Side-chain replacements in a minibinder for a Streptomyces C2 domain-containing protein

The starting design is an 84-residue helical minibinder that lays its first and third helices against a C2 domain-containing protein from Streptomyces.

Target sequence, possibly one domain of the protein: MGVLKIGRLECIKQEDWNGKDDIYITINGGKPVYSTQIGEDGKRDINKSFRFEGDVAVVRMYESDSADDDDLLGEQVPLAGYGEMKFREDDAYYTLSYKLEP

Starting design: QQSAANLSPAQRNRDDMEQQDRGQDLQDAAARGGEVTENEIRRIVDEAIRQNPVMERRYRAYLENLLRRVMRRQRKARRKRRKQ

In silico complex, binder last:
Amino acid sequence: MGVLKIGRLECIKQEDWNGKDDIYITINGGKPVYSTQIGEDGKRDINKSFRFEGDVAVVRMYESDSADDDDLLGEQVPLAGYGEMKFREDDAYYTLSYKLEP
Amino acid sequence: QQSAANLSPAQRNRDDMEQQDRGQDLQDAAARGGEVTENEIRRIVDEAIRQNPVMERRYRAYLENLLRRVMRRQRKARRKRRKQ
């Protein structure tokens, strides 16, 4: 059982994209805890804390596709108490800053 | 790295971030067809546990998830190659 604070989402690079991504984030397989439309160089200050069960938070980021299954942009398990998570699948590059609260 | 038992919180966090970054590097290598070995990952996690045994459950959960992520990246790379 723990608390994960998610700070800032950044879209660093999305080569060959012609618009904005609809992204969402889950923790430990639950319902989306955050979603937004964002494009390259976009930033979003989330600054929200989320309680999670178990020993770790498994953070997944997806891109919602209107026609198909959602694409997994990455899966990260924060190990350090604070830092950044990098999501780099499918030629995307997103970061989420975070802090694990006591 | 010196004994982590007496590291400041900032120093411990830096060491954990280095392990986290190395895990990302292994996933990236797997996506490009590089060789990634379970033993290399296990050694990193075992050292972290030795340095901070109170966090053993978290480090072991991290290991399990890292191995799954590496396997997924390798499977995706093989599927992409087959479609070509």

Helix 1 follows the target's loop around Leu79 and Ala80. Helix 3 covers the target's Val56 and Val77, then presents basic side chains to its acidic Glu75, Glu89 and Asp90. All structures and binding changes here are computational predictions, not observations. Each candidate is made from and compared with the template, the best design so far.

1. R58L replaces the binder's Arg58, on helix 3, which only grazes the target's Asp55, Val56, Leu79 and Leu100. Predicted binding is greatly reduced, and no reliable bound structure emerges. Leucine might seem to suit these mostly nonpolar neighbors, and arginine's sparse contacts do not explain so large a loss.

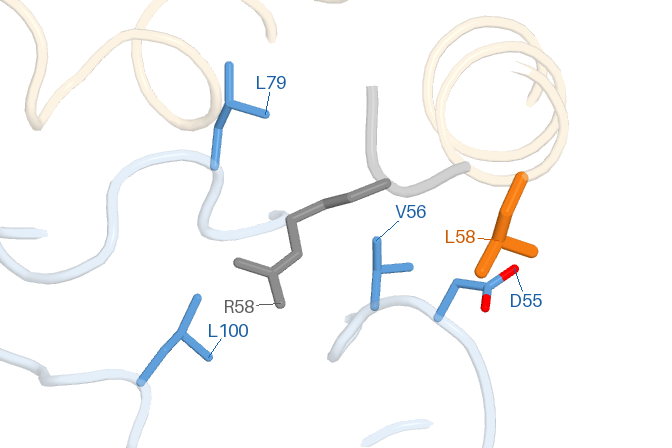
R58L overlaid on the template's pose, with the old side chain gray, the new one orange, and target residues Asp55, Val56, Leu79 and Leu100 blue. These views use one predicted model apiece and draw its polar contacts as dashes; a bond that most other predictions lack is treated as absent in the text.

2. R58F puts an aromatic ring in place of the same lightly engaged arginine. This candidate is far inferior by the score. Its position on the target is uncertain, so a broader nonpolar surface appears to be no substitute.

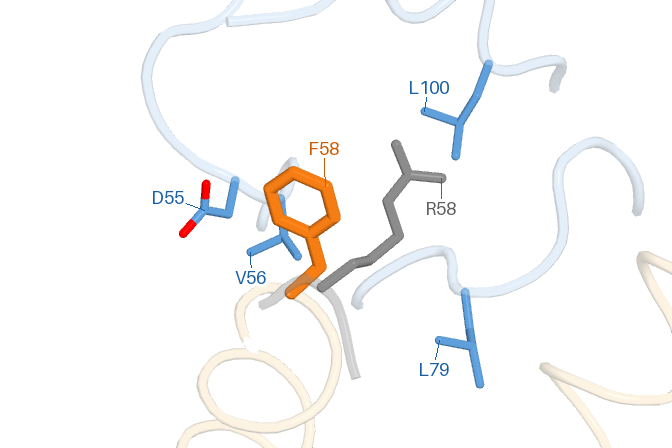
R58F overlaid on the template's pose, beside target Asp55, Val56, Leu79 and Leu100.

3. R58M exchanges that arginine, near the target's Asp55, for flexible but uncharged methionine. The replacement is predicted to weaken binding sharply. Again the complex is poorly defined, suggesting that length and flexibility are not enough.

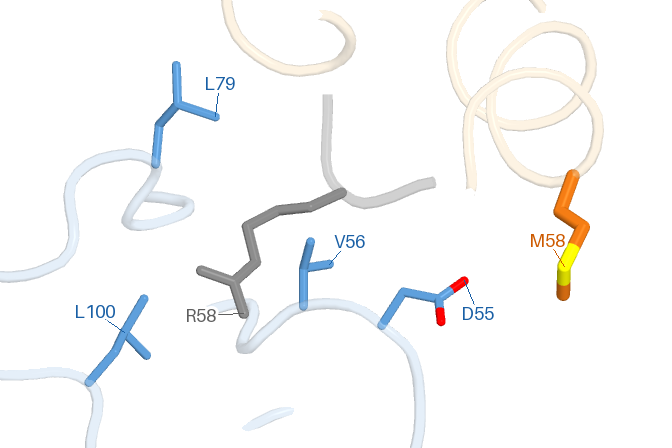
R58M superimposed on the template's pose, with target Asp55, Val56, Leu79 and Leu100.

4. Q19E changes Gln19 on helix 1, which rests against the target's Leu79. The candidate is predicted to bind much more weakly and cannot be placed with confidence. Glutamate has nearly the shape of glutamine, so the likely cost is a charge pressed against a nonpolar side chain.

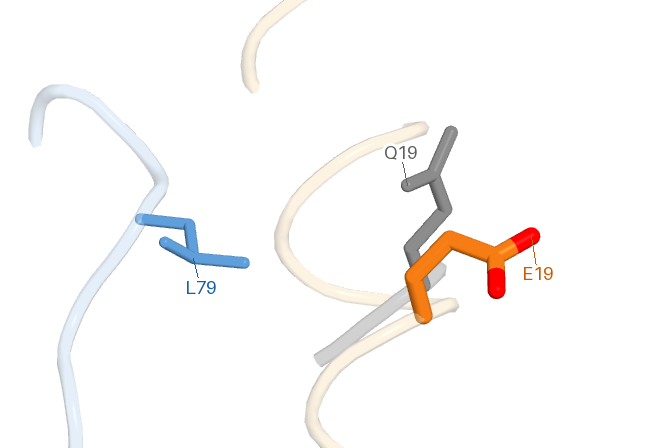
Q19E beside the target's Leu79.

5. R58I installs branched isoleucine where the binder's Arg58 skims the target's Val56 and its neighbors. Predicted binding is severely reduced, with no dependable pose. Four nonpolar replacements fare alike, which hints that arginine's charge or hydrogen-bonding ability matters, perhaps through the target's nearby Asp55.

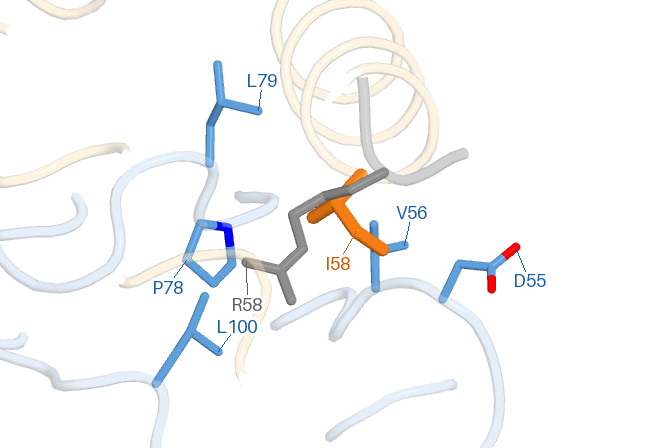
R58I overlaid on the template's pose, among target Asp55, Val56, Pro78, Leu79 and Leu100.

6. N65W enlarges Asn65 on helix 3, whose one partner is the target's Val77. Predicted binding is greatly improved, and this candidate becomes the template. Tryptophan spreads across the target's Val58, Glu75, Gln76 and Val77 and hydrogen bonds to Glu75. Covering the two valines with a nonpolar surface probably helps by shielding them from water.

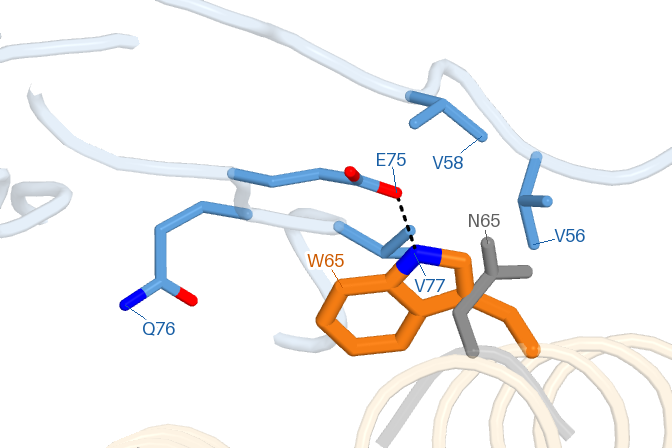
N65W with target Val56, Val58, Glu75, Gln76 and Val77.

7. N13H alters Asn13 on helix 1, which in the starting design touches the target's Tyr82 and hydrogen bonds to the backbone of Gly81 and Tyr82. Predicted binding is essentially unchanged, and the template stays. Histidine leans on Tyr82 without those bonds, so they may contribute little, or the ring contact may offset their loss.

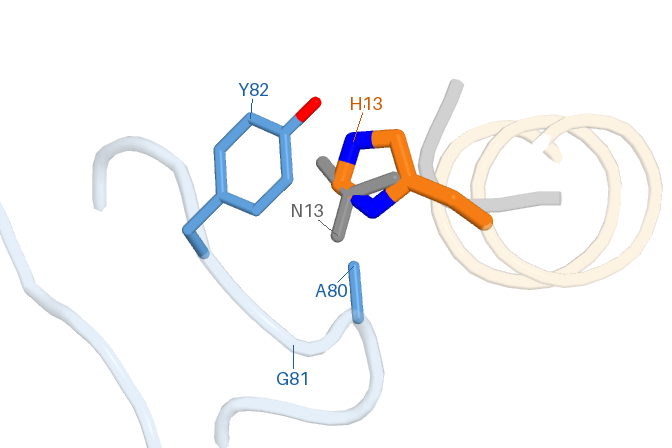
N13H next to target Ala80, Gly81 and Tyr82.

8. Q19L substitutes leucine for the binder's Gln19, the residue lying against target Leu79. It is predicted to strengthen binding and is carried forward. The partner is still Leu79, but the pairing is now nonpolar on both sides, which plausibly suits this spot better than either an amide or a charge.

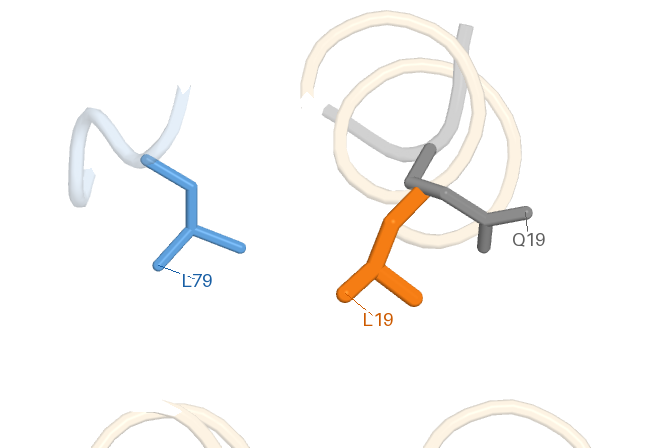
Q19L beside the target's Leu79.

9. L19R+Q24V changes two helix 1 residues: Leu19, in contact with target Leu79, and Gln24, which hydrogen bonds to target Gln76 in the starting design. By the score the pair is far inferior, and it yields no trustworthy complex. A charge beside Leu79 would echo Q19E, but valine also cannot make glutamine's hydrogen bond, so either replacement could be responsible.

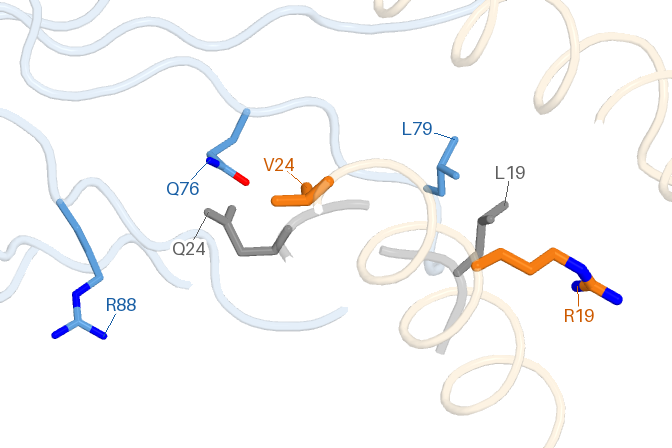
L19R+Q24V with target Gln76, Leu79 and Arg88.

10. W65V shrinks the binder's Trp65, which covers the target's Val58 and Glu75 through Val77 and hydrogen bonds to Glu75. Predicted binding is about the same, so tryptophan remains. Valine still reaches Val58, Glu75 and Val77, while the binder's Arg58 trades a backbone bond to target Leu79 for contact with Asp55 and Val56. Nonpolar coverage seems to matter more at position 65 than bulk or the hydrogen bond.

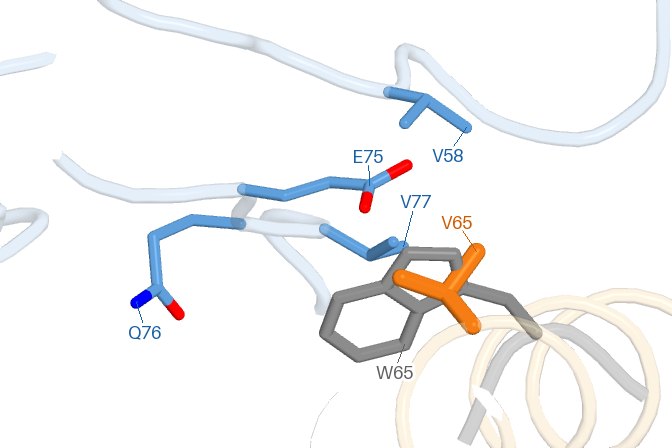
W65V against target Val58, Glu75, Gln76 and Val77.

11. Q27L replaces Gln27 on helix 1, which makes only glancing contact with the target's Glu75. The candidate is predicted to bind more weakly and is set aside. Leucine finds no lasting partner, and a polar side chain may be more useful at this edge of the interface.

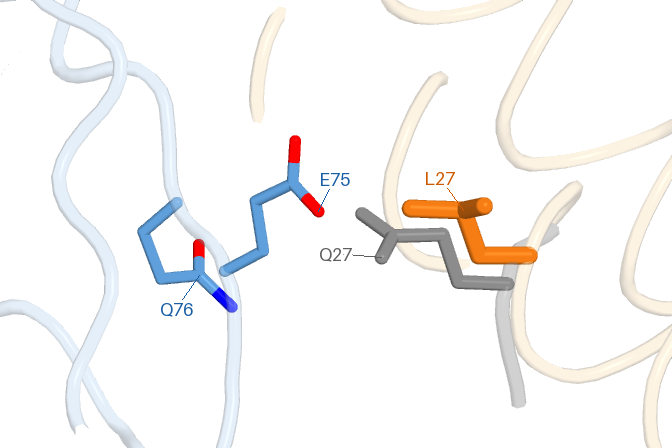
Q27L near target Glu75 and Gln76.

12. D16A+R73L removes two binder charges: Asp16, lying against the target's Leu79 and Ala80, and Arg73, salt-bridged to its Glu89. Together they are predicted to strengthen binding, and both enter the template. Ala16 keeps the same partners, while Leu73 hardly reaches Glu89. The binder's Lys76 gains salt bridges to Glu89 and Asp90, and its Arg58 shifts a hydrogen bond from the backbone of target Leu79 to that of Asp55. Removing a charge from a nonpolar patch could explain the gain, but neither replacement is tested alone.

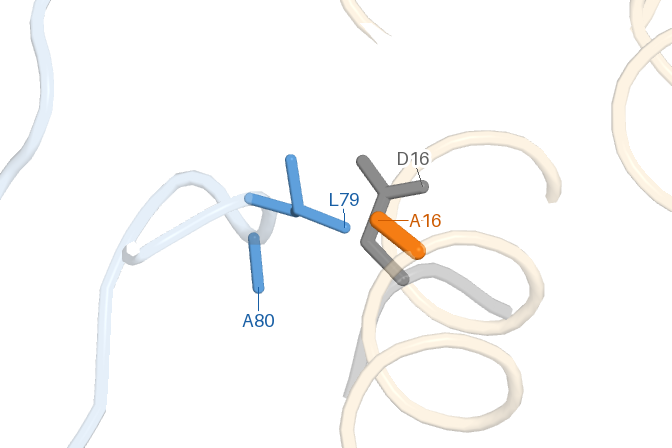
D16A beside target Leu79 and Ala80.

13. A61Y puts a large ring at Ala61 on helix 3, which sits against the target's Val56. Predicted binding is reduced. Tyrosine touches both Asp55 and Val56; elsewhere, binder Arg69 loses its salt bridge to target Glu75 and binder Asp28 gains one to target Arg88. The ring may be too bulky to fit without nudging the helix.

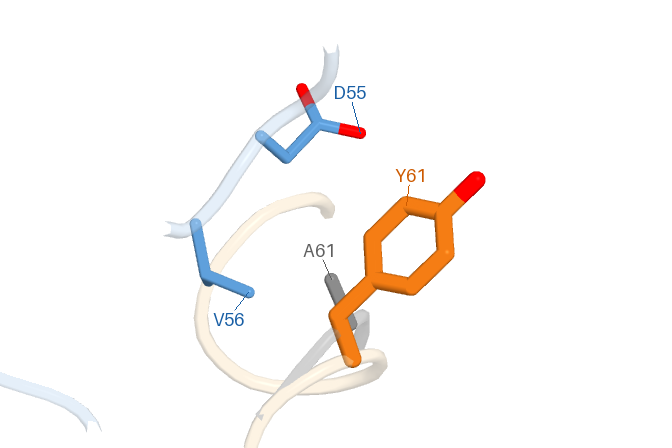
A61Y with target Asp55 and Val56.

14. A61S adds just a hydroxyl to the same alanine beside target Val56. The candidate is roughly level by the score, and alanine stays. Serine keeps that contact and hydrogen bonds to target Asp55, while the binder's Arg69 again loses its bridge to Glu75. Since serine and tyrosine share that loss, size is the likelier problem with tyrosine.

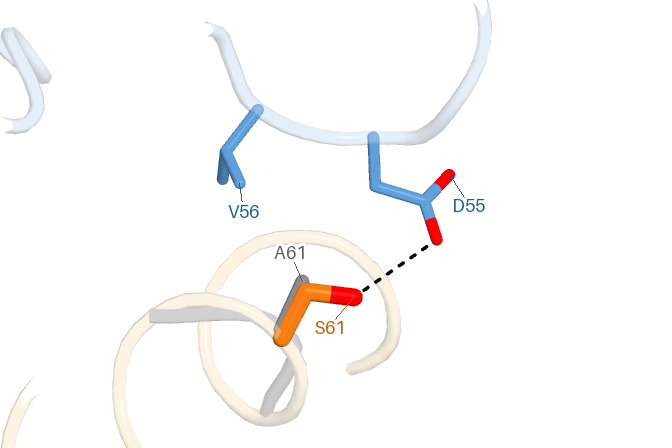
A61S with target Asp55 and Val56.

15. R69A trims Arg69 on helix 3, which forms salt bridges with the target's Glu75 and Glu89. The candidate is predicted to bind more tightly and becomes the template. Alanine still touches Glu75. Binder Leu73 settles against target Glu89 and binder Asp28 pairs with target Arg88, though binder Gln20 loses its packing against Leu79. With the binder's Arg72 and Lys76 serving the same acidic patch, Arg69 may add more crowding and repulsion than its bridges repay.

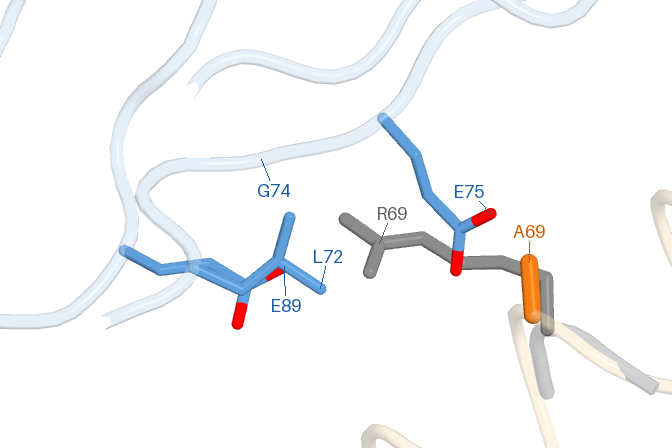
R69A among target Leu72, Gly74, Glu75 and Glu89.

16. N13Q+Q27L changes the binder's Asn13, now touching target Ala80 and bonded to the Gly81 backbone, and its Gln27, now hydrogen bonded to target Gln76. Predicted binding is about unchanged, so the template is retained. Gln13 contacts the target's Ala80 and Tyr82 and bonds to the backbone of Gly81 and Tyr82. Leu27 has no stable partner, and binder Asp28 loses its bridge to Arg88. A gain at position 13 might offset a loss at 27, but the pair cannot establish that.

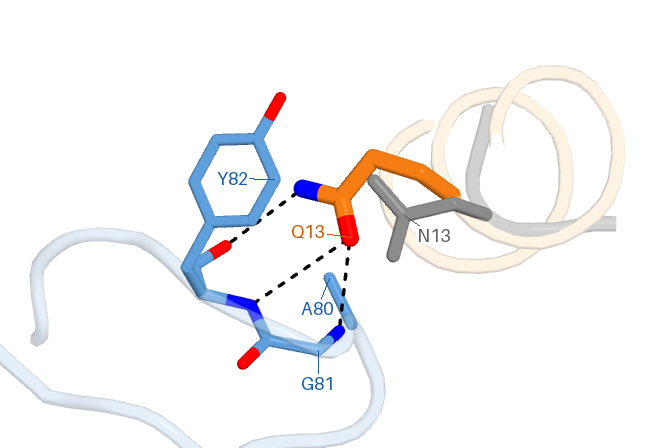
N13Q next to target Ala80, Gly81 and Tyr82.

The best design overall is candidate 15, which carries D16A+Q19L+N65W+R69A+R73L. It is predicted to bind far more tightly than the start, with a confidently modelled interface.

Final design: QQSAANLSPAQRNRDAMELQDRGQDLQDAAARGGEVTENEIRRIVDEAIRQNPVMERRYRAYLEWLLRAVMRLQRKARRKRRKQ

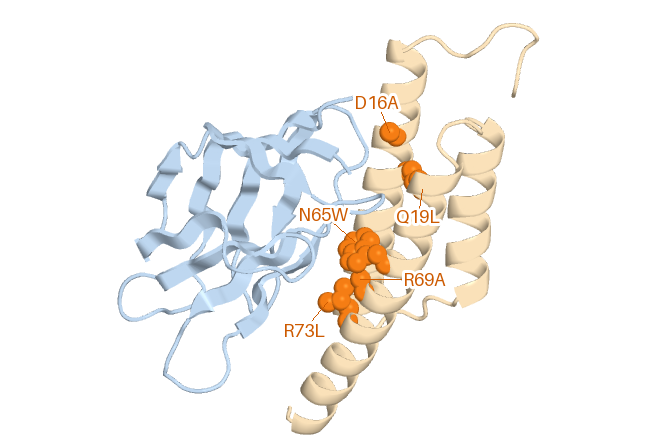
The whole final complex, with the target pale blue, the binder pale orange and the side chains that differ from the start as orange spheres.

The predictions favor a binder that covers two nonpolar patches on this target. Around the target's Leu79 and Ala80, that means leucine at binder position 19, alongside Met17, Tyr59, Tyr62 and Ala16, the last supported only together with Leu73. Over the target's Val58 and Val77, it means a nonpolar residue at position 65, where tryptophan and valine do about equally well. Position 61, against target Val56, is best kept small.

Polar contacts frame these patches. The binder's Gln20 hydrogen bonds to the target's loop backbone and Tyr98, its Gln24 and Gln27 reach target Gln76, and position 13 accepts asparagine or histidine. The binder's Arg72, Lys76 and Lys80 meet the acidic patch of Glu75, Glu89 and Asp90, while alanine is preferred to a further arginine at 69. The predictions favor keeping arginine at binder position 58, however light its contacts look, and avoiding nonpolar replacements there, charge at 19, a bulky ring at 61 and leucine on its own at 27.